Engineer: The target is a bacteriocin immunity protein from Aeromonas: MDKNKLRGDAKRLIENHLLGIDPDAESFIDILSDDQRSIPIRAIFKHIDTFSKKPFSSDERALVDELMYLYG

The starting binder is a nanobody: QVQLQESGGGLVQAGGSLRLSCAASGNTSSIGDMGWYRQAPGKEREFVASIISRYYTDYADSVKGRFTISRDNAKNTVYLQMNSLKPEDTAVYYCAVRLRRYSRSEPIREYWGQGTQVTVSS

Folding the sequences together gives this model.
Amino acid sequence: MDKNKLRGDAKRLIENHLLGIDPDAESFIDILSDDQRSIPIRAIFKHIDTFSKKPFSSDERALVDELMYLYG
Amino acid sequence: QVQLQESGGGLVQAGGSLRLSCAASGNTSSIGDMGWYRQAPGKEREFVASIISRYYTDYADSVKGRFTISRDNAKNTVYLQMNSLKPEDTAVYYCAVRLRRYSRSEPIREYWGQGTQVTVSS
């Protein structure tokens, strides 16, 4: 199902931008692993804006646009 | 160690409103996410709403637009405002927290309240 792929995509964004920097990074990963929960994409992107020190790559930009369209 | 105290349940007519409260005590600085689940007789427990990282909200589709979760930071208390209640909202409502983990090798730690009954009559 595309939902499982999108959860994996969101986890990769957290791993690339927030692990080791944002104290809430693991909580987002735990939420994304719970299939009863929605994908909290606005919260994740706010934390990336707050904590990440690097821009999105071109591959990540396409993913960000898709996640924001579907869940933003 | 986090203790949760729910209040605010009761009996209400369809179309009515209730406000649930959940006060957290103990080691509240480690809470990663706090919210509400519900369980009707003979059904599985289901997610209702949560506050993620103290200020982002998440809702089950069945309650969007009718329920609002909010937090009083000074009291470590989370509220669930339930409007336009329907008989299908009848359930025991549980407050739950998950603590932050800083490593995936740590177990997930959850704490649950005792539950509060909400009954919506037609």

How does it sit?

Analyst: It has no reliably predicted position on the target. Every structure and binding outcome here is computed rather than measured. Numbering runs sequentially along each chain, without an antibody scheme, and each mutant is compared with the parent, the best design so far.

Engineer: Weaker or stronger in the prediction: the binder with D58->S?

Analyst: Weaker, so the parent stays. The swap removes a negative charge from CDR2, but neither version docks convincingly, so contacts can't explain the drop.

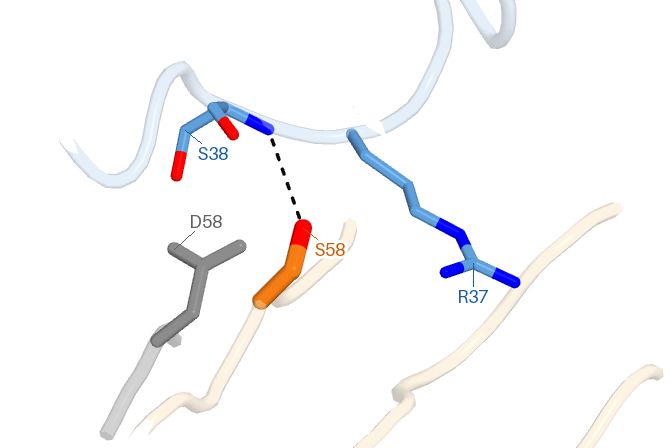
D58->S near target R37 and S38, with the old side chain gray, the new one orange and target residues blue. Throughout, dashed lines are the polar contacts of just the one model drawn; only those that persist from model to model count as bonds in the text.

Engineer: Determine whether predicted binding rises after D33->E + I52->L.

Analyst: Yes, it rises, and both swaps carry forward. A defined pose appears: E33 in CDR1 lies against target I31 and forms a salt bridge with target R37, while L52 in CDR2 nestles against target D24, S27 and F28. Having arrived together, neither swap gets sole credit here.

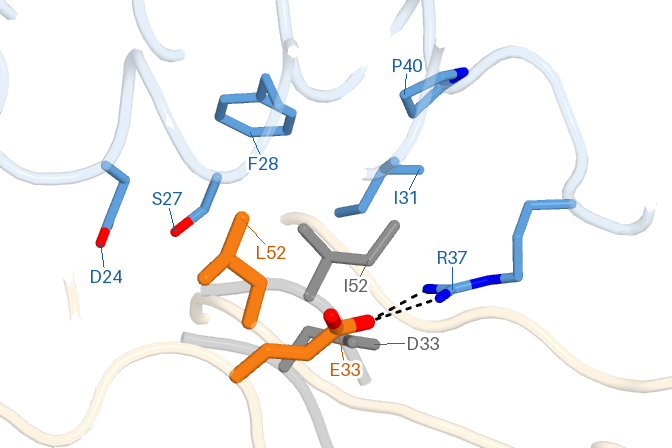
D33->E + I52->L with target D24, S27, F28, I31, R37 and P40.

Engineer: Is Y56->W + R104->I something I'd regret ordering?

Analyst: Not really; predicted binding is about unchanged, and the parent stays. In CDR2, W56 keeps target P40 and A43 and adds S38, but loses tyrosine's contacts with F28, I31 and R37. In CDR3, I104 touches target E26, as binder R101 now does, but the salt bridges to target E15 and E26 disappear. One swap could be masking the other.

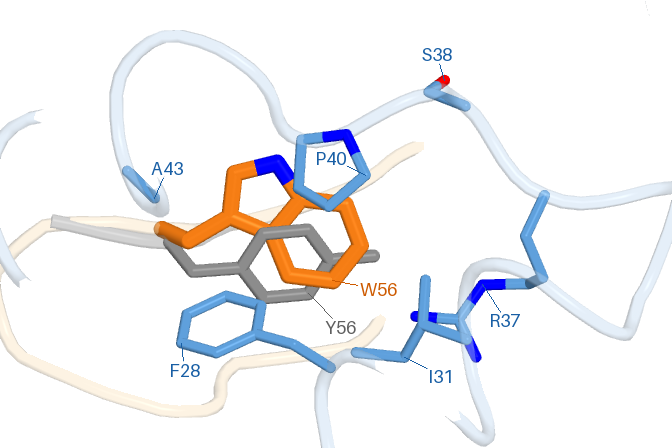
Y56->W with target F28, I31, R37, S38, P40 and A43.

Engineer: Can you tell me whether D58->L improves or worsens modelled binding?

Analyst: It improves it, making this the parent. D58 has a salt bridge to target R37 and hydrogen bonds to target S38, whereas L58 finds no consistent partner. Elsewhere, binder R100 gains a hydrogen bond to target P23's backbone, while binder E33, F47 and S50 lose contacts. These changes don't readily explain the gain.

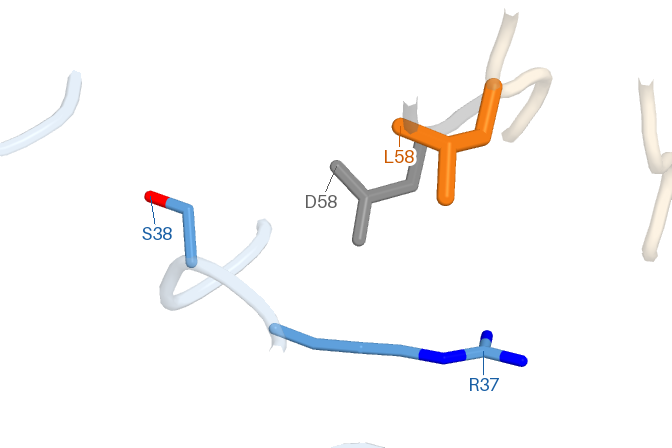
D58->L with target R37 and S38.

Engineer: After Y56->T, is the binder expected to attach better than before?

Analyst: Yes, far better, and T56 is kept. Tyrosine spreads across target F28, I31, P40 and A43 and hydrogen-bonds to R37; threonine instead touches and hydrogen-bonds to target H47. The pose shifts: binder E33 regains target I31, and framework Y37 and F47 engage target R37, though some CDR2 contacts go. The smaller side chain may allow better seating.

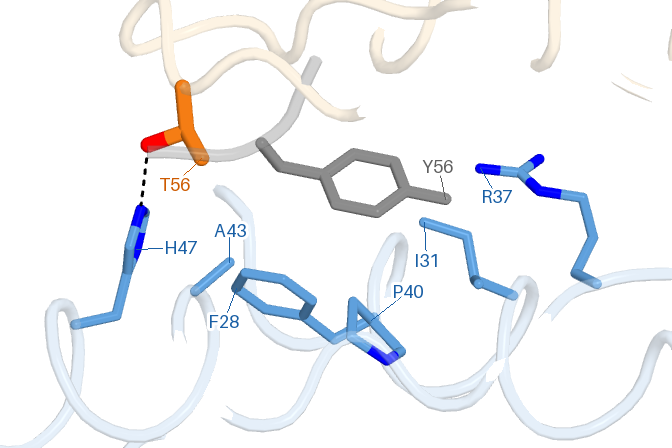
Y56->T with target F28, I31, R37, P40, A43 and H47.

Engineer: Claim: the E33->R mutant is a better predicted binder than the parent. Agree or disagree?

Analyst: Disagree; it comes out far worse, with no dependable pose. Glutamate rests on target I31 and pairs with positive R37, which an arginine would probably repel.

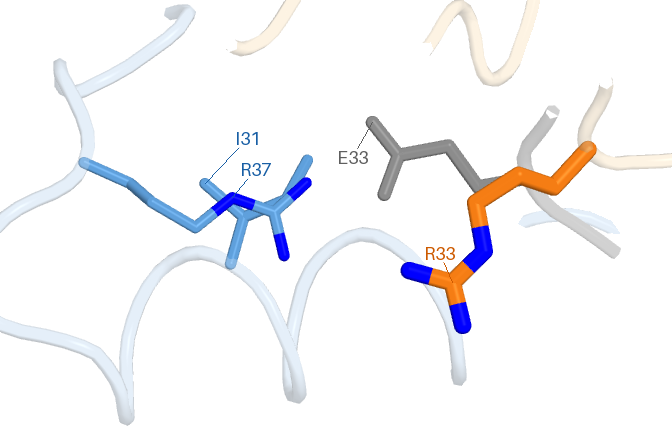
E33->R with target I31 and R37.

Engineer: Weaker or stronger, as modelled: the binder with L58->Q?

Analyst: Much weaker. In the parent's shifted pose, L58 leans on target P40. Glutamine instead hydrogen-bonds to target R37 and the S38 backbone, while binder Y37 and S53 lose their hydrogen bonds to target R37 and D24, respectively. A nonpolar side chain seems to suit this position, even though polar partners are available.

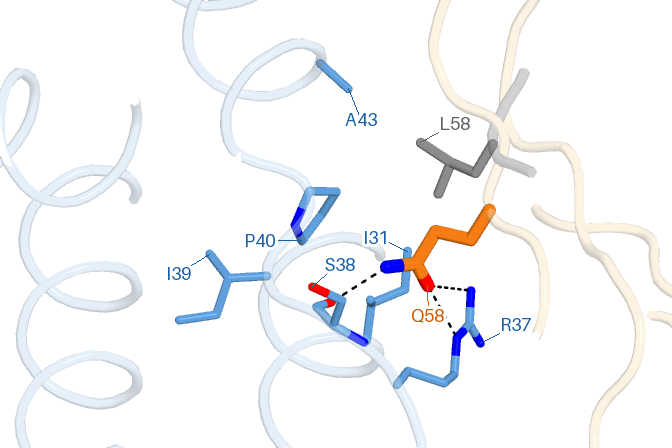
L58->Q with target I31, R37, S38, I39, P40 and A43.

Engineer: Does computed binding rise after S53->T?

Analyst: No, it falls sharply. S53 in CDR2 hydrogen-bonds to target D24 through both backbone and side chain, while threonine only grazes target D24 and H47. The hydroxyl is still there, so the added methyl may be hard to accommodate.

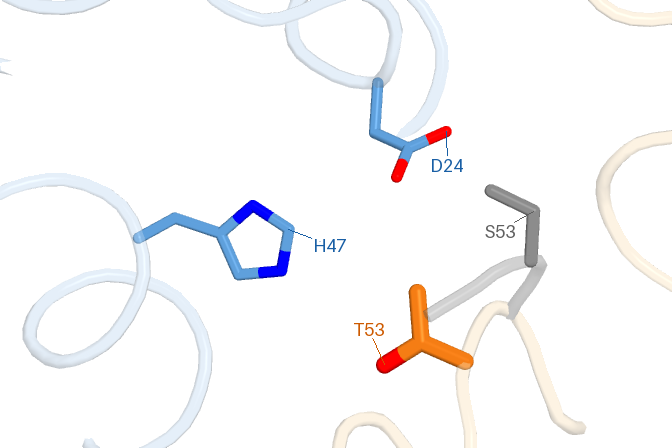
S53->T with target D24 and H47, the old binder overlaid on the new pose.

Engineer: Would I regret ordering S50->Q?

Analyst: Probably; predicted binding gets worse. Either CDR2 residue hydrogen-bonds to target R37, but with glutamine, binder E33 and Y37 lose their hold on that arginine. The longer side chain may displace them, and gains elsewhere, including a salt bridge from binder R98 to target D30, apparently don't compensate.

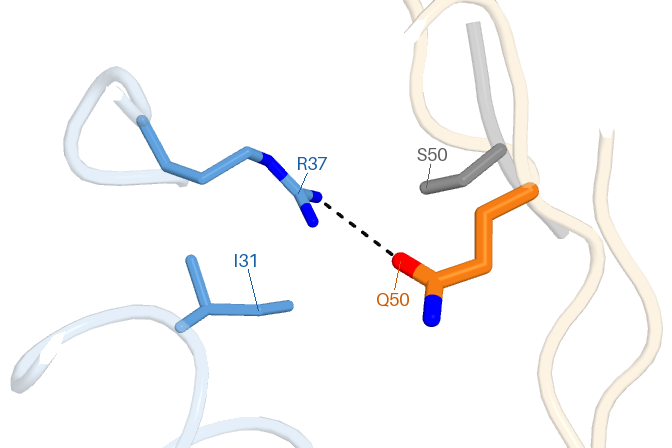
S50->Q with target I31 and R37.

Engineer: Does E33->D improve or worsen predicted binding?

Analyst: It worsens it greatly. Aspartate merely brushes target S27, giving up I31 and the R37 salt bridge, and binder R104 loses its bridge to target E26. The charge is the same but the side chain is one carbon shorter, which suggests that reach matters.

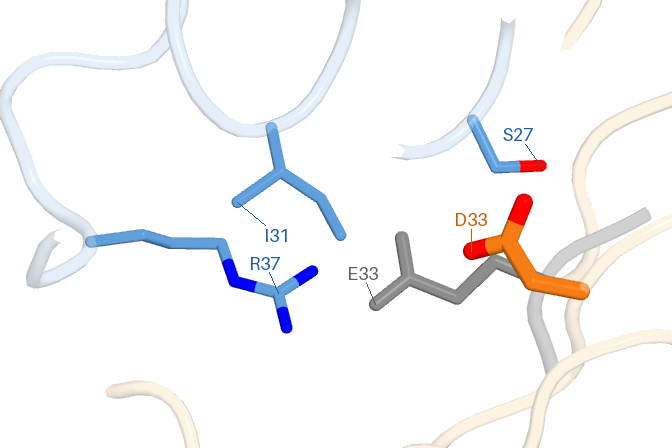
E33->D with target S27, I31 and R37.

Engineer: With E33->K, does the modelled binder attach better than before?

Analyst: No, far less well, and its placement becomes uncertain. Like arginine, lysine puts a positive charge where glutamate pairs with target R37, so length alone seems insufficient.

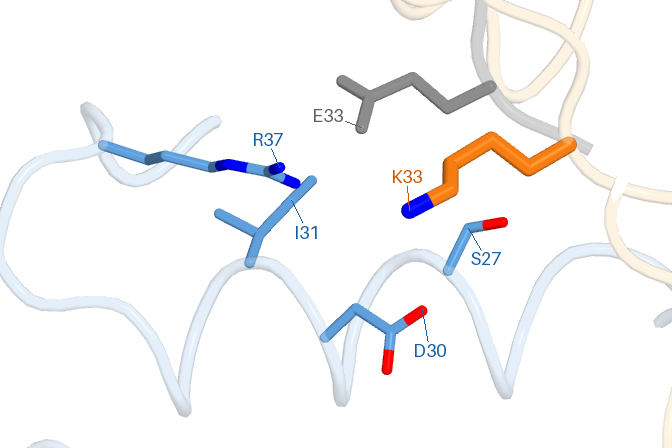
E33->K with target S27, D30, I31 and R37.

Engineer: Claim: S53->G beats the parent on predicted binding. Agree or disagree?

Analyst: Agree, it does better and becomes the parent. Glycine gives up serine's hydrogen bonds and only skims target D24, and binder S50 and R54 lose contacts too. However, binder R100 gains a salt bridge to D24, and L52 regains target S27. Given threonine's result, a small residue here may leave its neighbours room to engage.

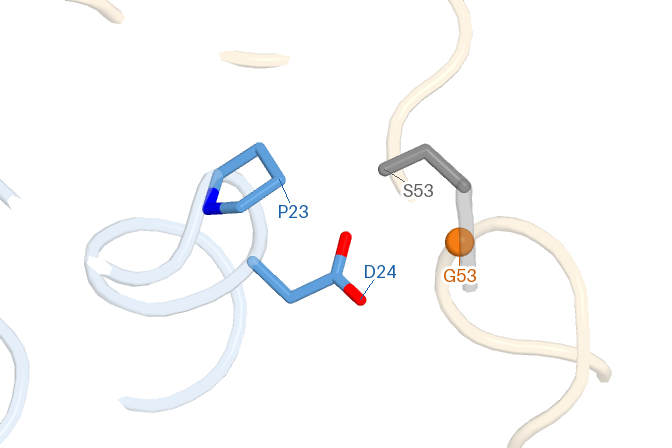
S53->G with target P23 and D24.

Engineer: Is the binder with L52->N predicted to be weaker or stronger?

Analyst: Far weaker, without a settled pose. Leucine covers target D24, S27, F28 and I31 along a helix face. Asparagine is similar in size but polar, probably a poor match for the greasy F28 and I31.

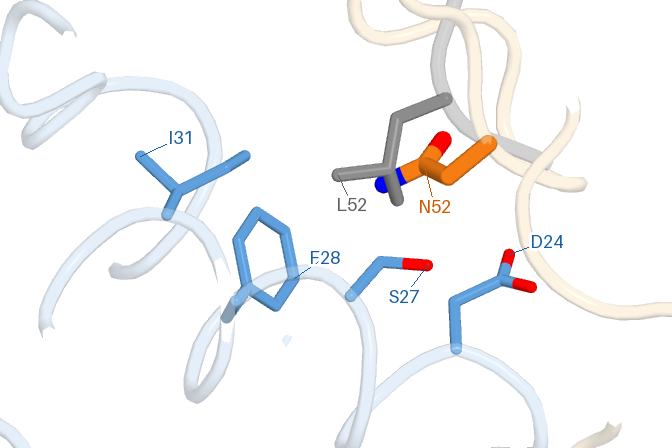
L52->N with target D24, S27, F28 and I31.

Engineer: Determine whether expected binding rises after R104->L.

Analyst: No, it falls steeply. Leucine still touches target E26 and I29 but can't form arginine's salt bridges to E15 and E26. Charge appears important in this parent. The earlier isoleucine mutant loses those bridges without a net penalty, but it has a second swap and a different parent.

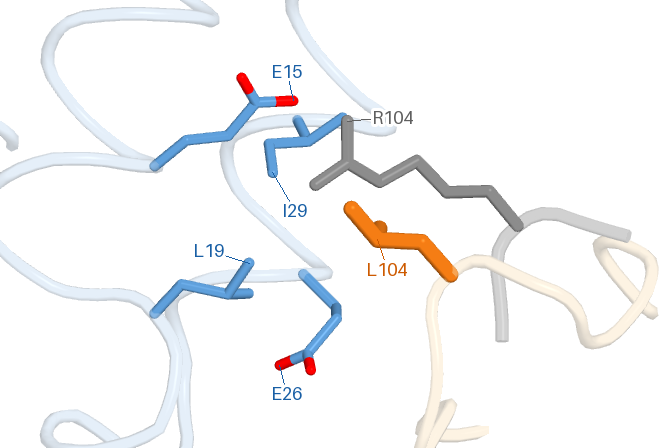
R104->L with target E15, L19, E26 and I29.

Engineer: Is E33->A an order I'd regret?

Analyst: Probably; computed binding gets much worse, and no clear docking remains. Alanine loses glutamate's reach toward target I31 and its charge for R37. It brings no repulsion, so simply removing those interactions seems costly enough.

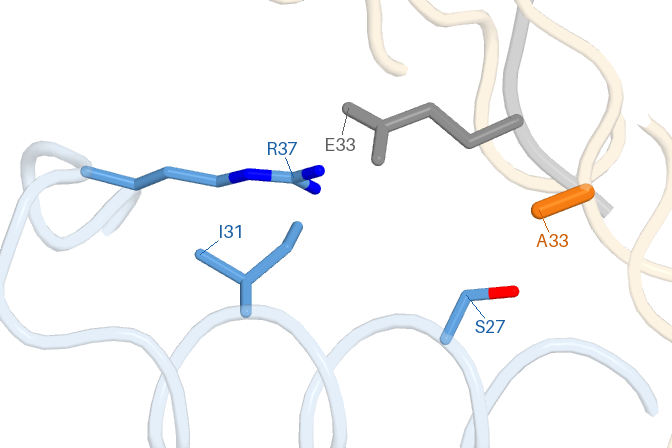
E33->A with target S27, I31 and R37.

Engineer: Can you say whether R98->L improves or worsens modelled binding?

Analyst: It worsens it considerably. R98 in CDR3 forms a salt bridge with target D34, though it sits near the like-charged target R37. Leucine holds no lasting contact, and binder R104 slips off target I29. The bridge seems to outweigh any repulsion.

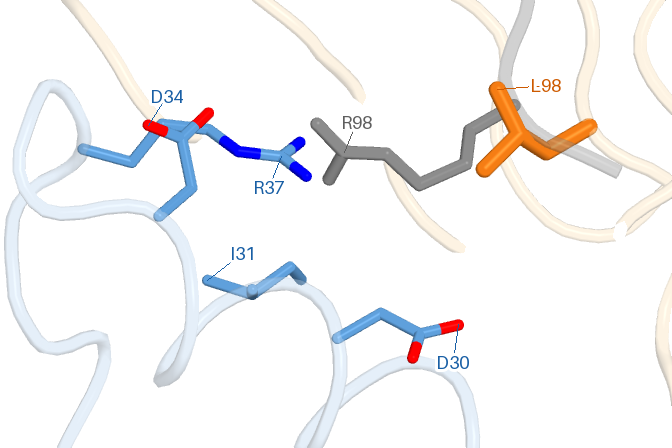
R98->L with target D30, I31, D34 and R37.

Engineer: After G32->S, is the binder predicted to attach better?

Analyst: No, much less well. Either CDR1 residue makes only glancing contact with target S27, so the contacts offer no explanation. Glycine may permit a backbone shape that positions neighbouring E33, but that is conjecture.

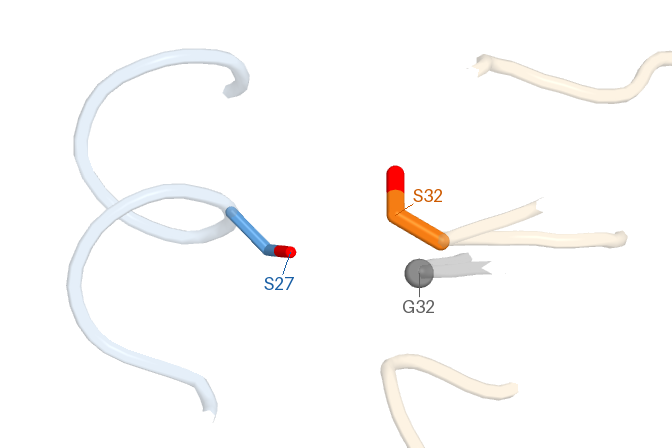
G32->S with target S27.

Engineer: Which design comes out best overall?

Analyst: The one carrying D33->E + I52->L + S53->G + Y56->T + D58->L, with a confidently modelled interface and far better predicted binding than the start: QVQLQESGGGLVQAGGSLRLSCAASGNTSSIGEMGWYRQAPGKEREFVASILGRYTTLYADSVKGRFTISRDNAKNTVYLQMNSLKPEDTAVYYCAVRLRRYSRSEPIREYWGQGTQVTVSS

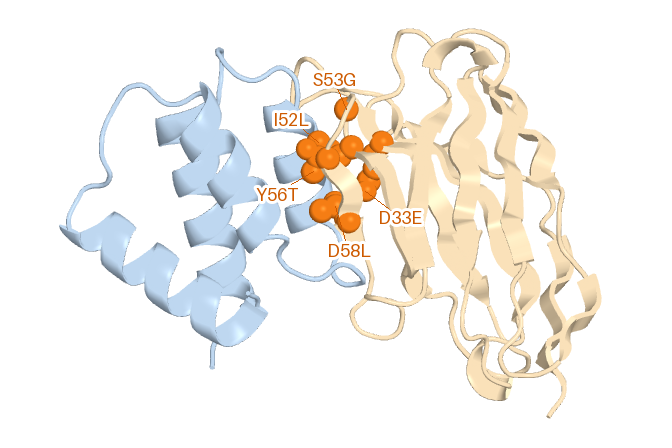
The whole final complex, target pale blue and binder pale orange, with side chains that differ from the start as orange spheres.

Engineer: What does this target want from a binder?

Analyst: The predictions favor glutamate at binder position 33, with the charge and length to reach target R37, supported by framework Y37 and F47. They favor nonpolar leucines at 52, against target F28 and I31, and at 58, against target P40. Position 56 suits a compact hydrogen-bonding threonine facing target H47. In CDR3, arginines match the acidic surface: R98 with target D34, R100 with D24, R101 with D30, and R104 with E15 and E26.

They also favor keeping binder positions 32 and 53 as glycine and 50 as serine. They argue against shortening or reversing the charge of E33, putting polar residues at 52 or 58, using a bulky aromatic at 56, or trading R98 or R104 for leucine.